Side-chain changes in an antibody Fv directed at a stress-response A/B barrel protein

The target is a stress-response A/B barrel domain-containing protein. Its site is largely helical, bordered by strands and loops, and mixes hydrophobic patches with polar and charged side chains.

Target sequence: MVEHVVLFKWKDDASAEAIEEVGRSIIALKDKVPGIIDLAYGEDFTKTRSQGFTHTLVVRMANKETVAFYDSHPEHVKVVTQIRLILDKILAMDIETPRHLPN

Starting Fv: VH: QVQLVQSGAEVKKPGASVKVSCKASGYTFTKNIMHWVRQAPGQGLEWMGYIFPVDGATKYAQNFQDRVTMTRDTSISTAYMELSRLRSDDTAVYYCARTNGKDGNPAMDYWGQGTTVTVSS VL: DIVMSQSPSSLSASVGDRVTITCKSSQSDPLILYYSDKLAWYQQKPGKSPKLLIYWISTRESGVPDRFSGSGSGTDFTLTISSLQPEDFATYYCQQAFLSYTFGQGTKLEIK

Modelled complex:
Amino acid sequence: MVEHVVLFKWKDDASAEAIEEVGRSIIALKDKVPGIIDLAYGEDFTKTRSQGFTHTLVVRMANKETVAFYDSHPEHVKVVTQIRLILDKILAMDIETPRHLPN
Amino acid sequence: QVQLVQSGAEVKKPGASVKVSCKASGYTFTKNIMHWVRQAPGQGLEWMGYIFPVDGATKYAQNFQDRVTMTRDTSISTAYMELSRLRSDDTAVYYCARTNGKDGNPAMDYWGQGTTVTVSS
Amino acid sequence: DIVMSQSPSSLSASVGDRVTITCKSSQSDPLILYYSDKLAWYQQKPGKSPKLLIYWISTRESGVPDRFSGSGSGTDFTLTISSLQPEDFATYYCQQAFLSYTFGQGTKLEIK
């Protein structure tokens, strides 16, 4: 099980409308890219420990191979192109976790 | 062993279309992206686009967006590239190439032998 | 799309020489820099398909001799051949291997 974690800081001159549209595009990836188990995206609500990052994406996928397919998928690349227009900073990590068992 | 075997040379007239095939063997066809790259005589490599074989999703280079169609048939592990409205400057060798994909490696580790397409009156 | 500029366009060298080829990206926005490690080098001999040499800037593909090395970061990248062999006379291409998968225009390495 892999958690793909991304932090975003948007350009100071990015409009609220542009930020929201990118967010909708990110959320829509769940239904457009095969192999996404779960996806969460949102604005940081504590704000004081984020080092200037304001938004977080977490994508759960089955394995490292799926992360590579996700990264290269044309629907993901379309969203990356939108992000590029308004992005100031990005930070990302990929972690491998044990499979969670029921019980 | 990984192999990509392409269809044979083609001679076309301006305005026609060409469809090149690329049959993959030695790996799970749906696990790797397939790219198409061309090379005009004496020129460099020009990326045309790719197809994601598991779902057929494509991305095309801007210069080819309105003339290229990339498809695949997963039942025979074959990718296709079709270029329409051919002109003489489309004369080139056309390659298929797969992305490695292991650990996120996006580099093209295996290439087809190339298909020569000649466009002349 | 991102432009990859190679330098030099052609180069004459002798067996045993140390050869350096550079590649520069036209863009440096945060996403280009984030994906900048998706940089590959290829060798192509006349009449043959390209052959992958190096990926992730500096990782050699299996079977590639250790005289080939890659380096760089951000927008500036280098392929080095530490001691040129007769079989190394070829054209070399860099590639930014994300978004638009752009190749450099190539560097032709010829025997002096």

Binder residues carry the prefix H: (heavy chain) or L: (light chain), target residues carry none, and numbering is sequential along each chain. Each round modifies the best design so far, called the parent. All structures and outcomes are computed predictions, and none has been checked by experiment.

1. The first round makes H:K31→R / H:D55→S / H:T58→I / L:L31→W. In the parent, H:K31 rests on E65 and F69, H:D55 touches P34 and hydrogen-bonds to H73, H:T58 grazes P74, and L:L31 sits among V80, R84, L87 and I90. Following these changes, the Fv is predicted to bind far more weakly. No reliable pose emerges, so crowding by tryptophan is only one possible cause.

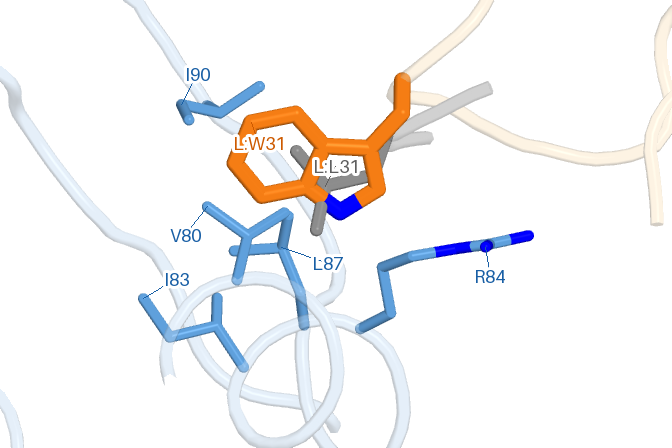
L:L31→W beside V80, R84, L87 and I90, with the old side chain gray, the new one orange and target residues blue. Only one of the repeated predictions is pictured each time, with dashes for its possible hydrogen bonds; a bond that most other predictions lack is treated as absent in the text.

2. The binder is altered by H:F52→S / H:D55→G / L:Y35→R. In CDR-H2, H:F52 lies against F69 and H73, and H:D55 bonds to H73, while L:Y35 has no stable contact. The modelled grip is greatly loosened. The complex cannot be placed with confidence, plausibly because serine and glycine leave the patch around H73 uncovered.

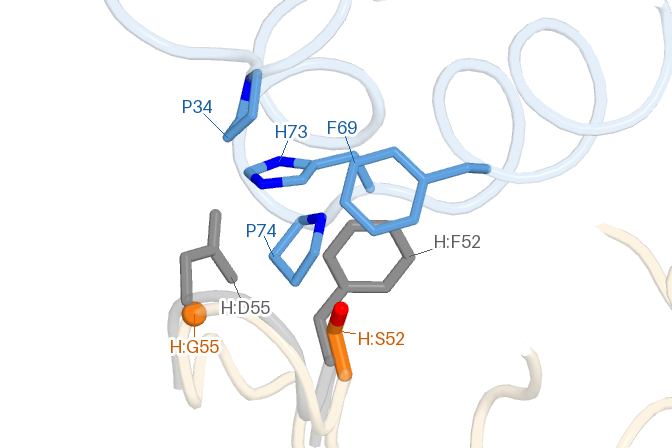
H:F52→S / H:D55→G near P34, F69, H73 and P74.

3. In H:T58→F / L:D29→P / L:P30→L / L:Y35→T, the main contacts at stake belong to CDR-L1, where L:D29 forms a salt bridge with R84 and L:P30 touches D88. Given these changes, the variant is expected to fall far short of the parent in binding. Its pose is uncertain; the lost charge or a loop reshaped by the shifted proline may contribute.

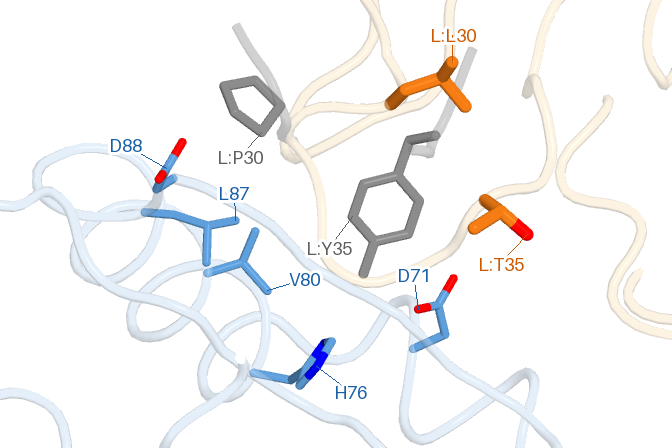
L:P30→L / L:Y35→T, overlaid on the parent's pose, with D71, H76, V80, L87 and D88.

4. Next comes H:Y50→W / H:T58→S / L:L31→I / L:Y35→P. H:Y50 bonds to the S72 backbone and leans on P74, L:L31 occupies the patch around L87, and the other two are peripheral. The set seems to hurt predicted binding severely. No dependable structure explains this, although tryptophan lacks the bonding hydroxyl and proline could distort CDR-L1.

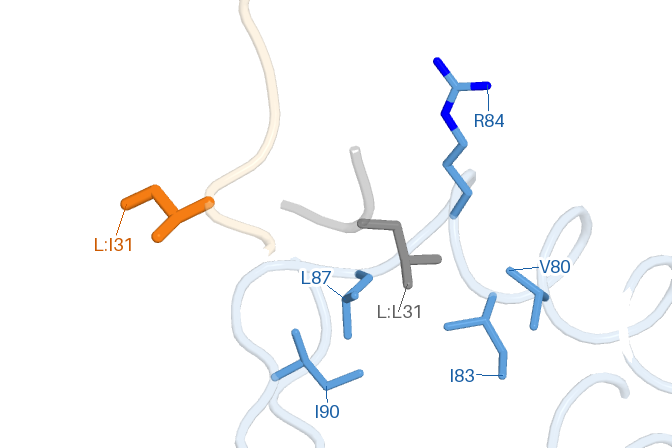
L:L31→I, overlaid on the parent's pose, among V80, R84, L87 and I90.

5. H:F52→H / L:I32→L changes the ring against F69 and H73 and an aliphatic side chain against R84. Following this pair, predicted binding is about as strong as before, and the parent is retained. H:H52 keeps the packing and adds hydrogen bonds to S72 and the F69 backbone, while L:L32 still meets R84. The cost of burying a more polar ring may offset the new bonds.

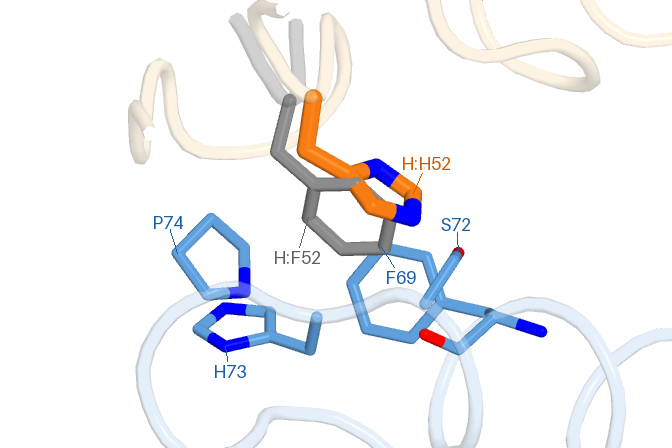
H:F52→H with F69, S72, H73 and P74.

6. The Fv is altered by H:I33→T / L:D29→W, replacing a residue that brushes S72 and the salt-bridge partner of R84. Its computed grip is much loosened, and no trustworthy pose remains. As in round 3, the acid facing R84 is gone, which suggests that the charge pair matters, though neither round isolates it.

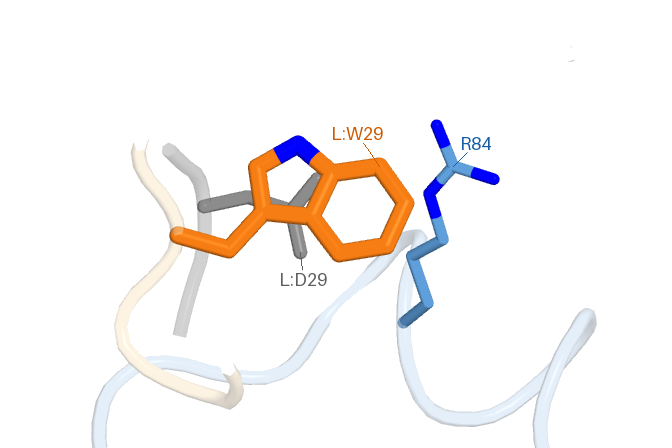
L:D29→W beside R84.

7. H:Y50→F / H:D55→E / L:P30→G affects the partners of S72 and P74, of P34 and H73, and of D88, respectively. Given these changes, binding is expected to fall well below the parent's. H:E55 preserves the aspartate's contacts, but H:F50 retains only P74, and L:G30 leaves D88 and merely skims I90. The missing hydroxyl bond to S72 and a more flexible CDR-L1 are the likelier causes.

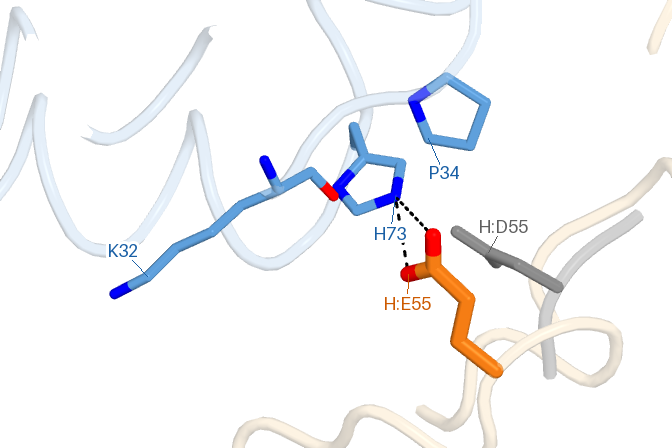
H:D55→E near target residues K32, P34 and H73.

8. H:K31→F / H:F52→H replaces the lysine on E65 and F69 and the ring on F69 and H73. The pair seems to matter little for predicted binding, so the parent stays. H:F31 makes no lasting contact, H:H52 meets F69 and bonds to S72, and H:D55 now reaches F69. The lysine's contacts thus appear dispensable, or at least replaceable.

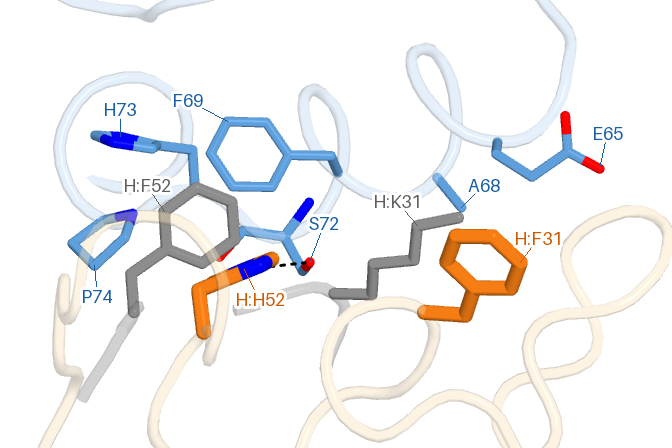
H:K31→F / H:F52→H with E65, F69, S72 and H73.

9. H:K31→W / H:T58→F / L:L31→W / L:L99→W puts aromatics at positions facing E65 and F69, P74, the L87 patch, and V77 and V80, respectively. Following these changes, the Fv is predicted to bind more weakly. H:W31 covers P34, G35 and F69, but L:W31 loses L87 and I90, and L:W99 loses V77. Elsewhere H:V54 and L:F98 gain contacts while H:K59 and L:P30 lose theirs. The light-chain tryptophans may be too bulky to settle where the leucines did.

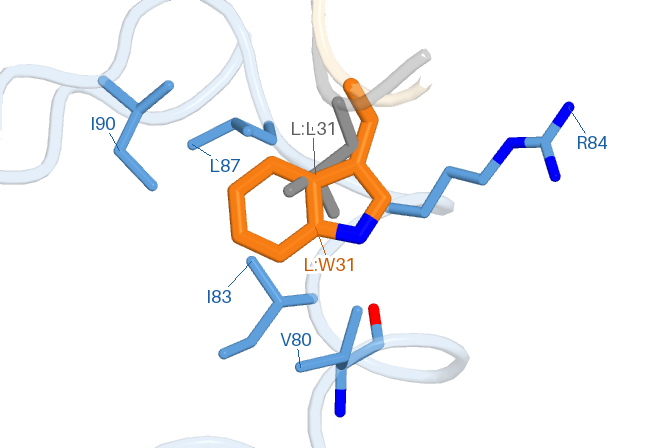
L:L31→W with V80, R84, L87 and I90.

10. The binder is altered by H:F52→Q / H:A57→W / L:L31→E, at residues lying on F69 and H73, on P74, and on the L87 patch. Its predicted grip is sharply loosened. The pose is unresolved, but a charge in a mostly hydrophobic patch, a lost ring and added bulk against P74 could each be costly.

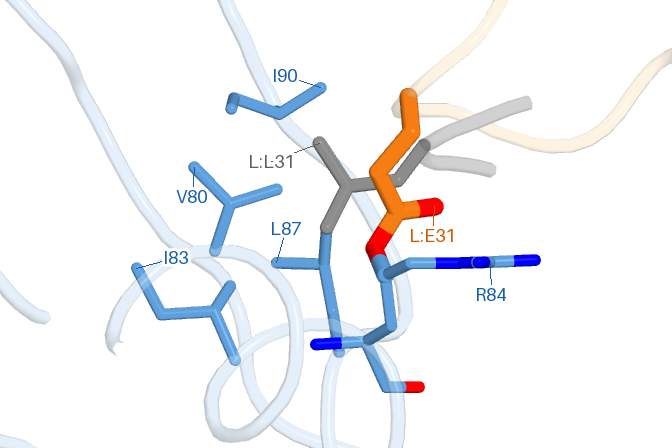
L:L31→E with V80, R84, L87 and I90.

11. H:N105→S / L:Y101→P changes a CDR-H3 residue with no stable contact and a CDR-L3 residue that just reaches S72. The pair seems to help predicted binding, and the variant becomes the parent. H:S105 only brushes A68, and L:P101 has no steady partner. Elsewhere H:I33 gains F69, H:V54 gains P34 and L:Y35 gains I90, while L:P30 leaves D88. The benefit is probably indirect, arising from how the loops settle.

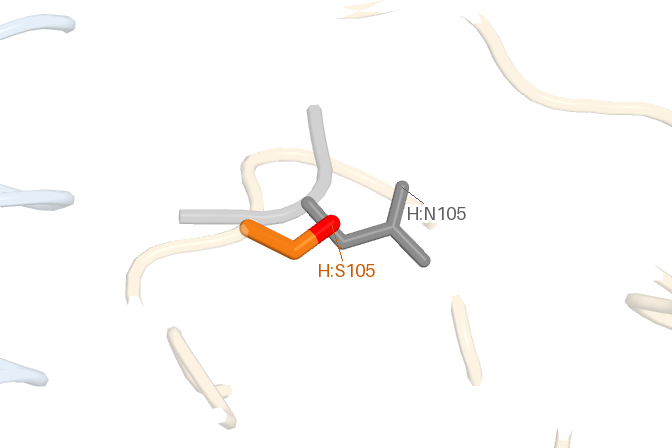
H:N105→S, with no target residue near enough to be drawn.

12. In H:D55→S / L:L31→N / L:I32→L / L:Y34→S, the outgoing aspartate bonds to H73, and the aliphatic pair covers R84, L87 and I90. L:Y34 lies along I90, L91 and A92, bonding to the A92 backbone. Given these changes, the variant is expected to bind far less well than the parent. No pose is secure; small polar residues probably cannot replace the hydrophobic surface of CDR-L1.

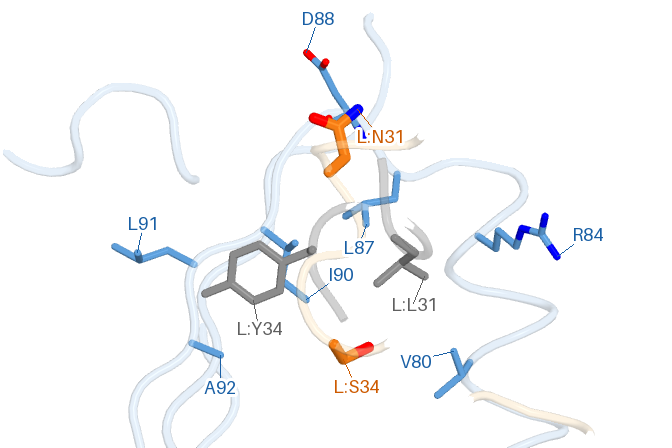
L:L31→N / L:Y34→S, overlaid on the parent's pose, with R84, L87, I90, L91 and A92.

13. H:T58→L / L:L31→V / L:L99→T changes the threonine grazing P74, the leucine on R84, L87 and I90, and the leucine on V77 and V80. The set seems to hurt modelled binding. H:L58 remains marginal, L:V31 loses I90 and L:T99 loses V80, while H:A57 gains H73 and H:K59 leaves P74. The shorter light-chain side chains may cover the hydrophobic surface less fully.

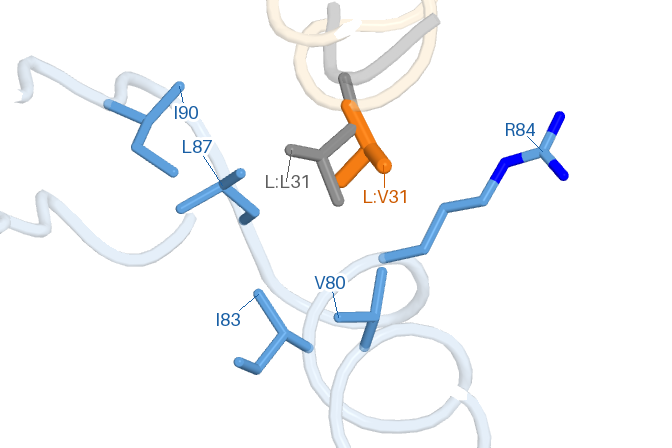
L:L31→V with V80, R84, L87 and I90.

14. L:L31→I / L:A97→H / L:F98→I replaces the same CDR-L1 leucine, an alanine with no stable contact, and a phenylalanine on V80. Following these changes, the Fv is predicted to bind more strongly, and it becomes the parent. L:I31 trades I90 for V80, L:H97 bonds to S72, and L:P30 reaches L87. L:I98 disengages, as does L:Y35 from I90, and L:Y34 loses L91 and its backbone bond. The reseated aliphatic side chain or the new hydrogen bond may outweigh these losses. Isoleucine at L:31, also present in round 4, is evidently tolerated in this setting.

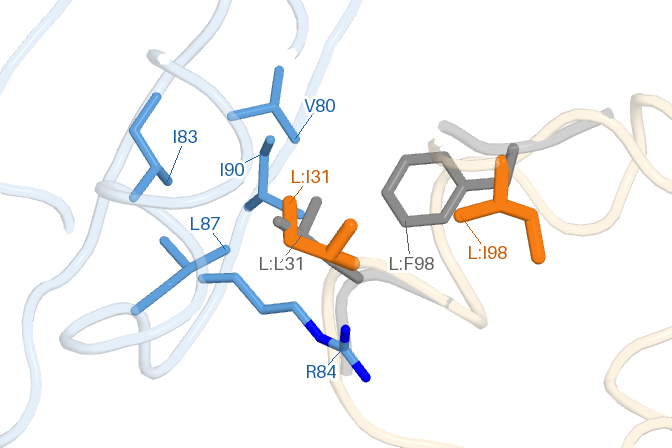
L:L31→I / L:F98→I with V80, R84, L87 and I90.

15. The binder is altered by H:M34→I / L:K38→H / L:I98→F / L:L99→P. L:K38 forms a salt bridge with D71 and L:L99 rests on V77 and V80, whereas the other two lack steady contacts. The predicted grip is tightened, and all four changes are carried forward. L:H38 touches D71 without the salt bridge, L:Y35 now hydrogen-bonds to D71, and the restored L:F98 covers V80. L:P99 only skims V77, H:I34 stays off the target, and H:K59 and L:P30 release V77 and L87. The contacts alone do not explain the gain, though proline may steady CDR-L3.

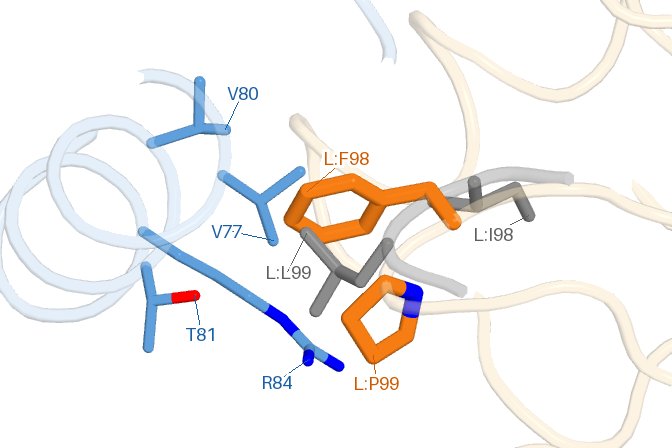
L:I98→F / L:L99→P with V77, V80, T81 and R84.

16. H:S105→N / L:I32→Y / L:H38→K / L:H97→V changes residues that brush A68, lie on R84, touch D71 and, in this parent, have no stable partner, respectively. Given these changes, the variant is expected to fall far short of the parent in binding. No reliable pose is found. Since H:N105 and L:K38 were compatible with earlier complexes, the bulky tyrosine or the branched valine may be responsible, but the reversions cannot be excluded.

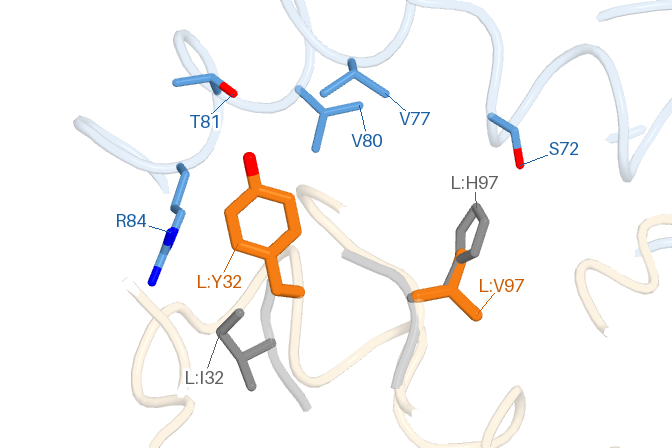
L:I32→Y / L:H97→V, overlaid on the parent's pose, with S72, V77, V80, T81 and R84.

The best design is that of round 15, which is predicted to bind far more strongly than the starting Fv. It carries H:M34→I / H:N105→S / L:L31→I / L:K38→H / L:A97→H / L:L99→P / L:Y101→P.

Final Fv: VH: QVQLVQSGAEVKKPGASVKVSCKASGYTFTKNIIHWVRQAPGQGLEWMGYIFPVDGATKYAQNFQDRVTMTRDTSISTAYMELSRLRSDDTAVYYCARTNGKDGSPAMDYWGQGTTVTVSS VL: DIVMSQSPSSLSASVGDRVTITCKSSQSDPIILYYSDHLAWYQQKPGKSPKLLIYWISTRESGVPDRFSGSGSGTDFTLTISSLQPEDFATYYCQQHFPSPTFGQGTKLEIK

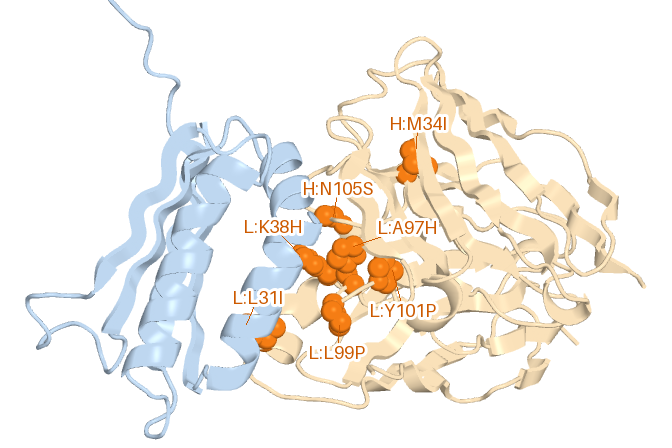
The final complex, with the target pale blue, the binder pale orange and side chains that differ from the start as orange spheres.

The predictions favor a binder that holds two regions of this target. Around F69, S72, H73 and P74, they favor a tyrosine at H:50 to bond to the S72 backbone, a ring at H:52 (phenylalanine or histidine), a small residue at H:57 and an acid at H:55 facing H73. From V80 to A92, they favor an acid at L:29 for R84, medium aliphatic side chains at L:31 and L:32, and tyrosine at L:34. In the best design, L:F98 also covers V80, while L:Y35 and L:H38 meet D71.

Combinations that remove the H:50 hydroxyl or the L:29 charge, or make L:31 bulky, polar or shorter, are all predicted to bind less well, although no change is tested alone. Every predicted gain preserves the CDR-H2 residues and includes a change in CDR-L3, which suggests keeping the anchors in place and varying the loop positions around them.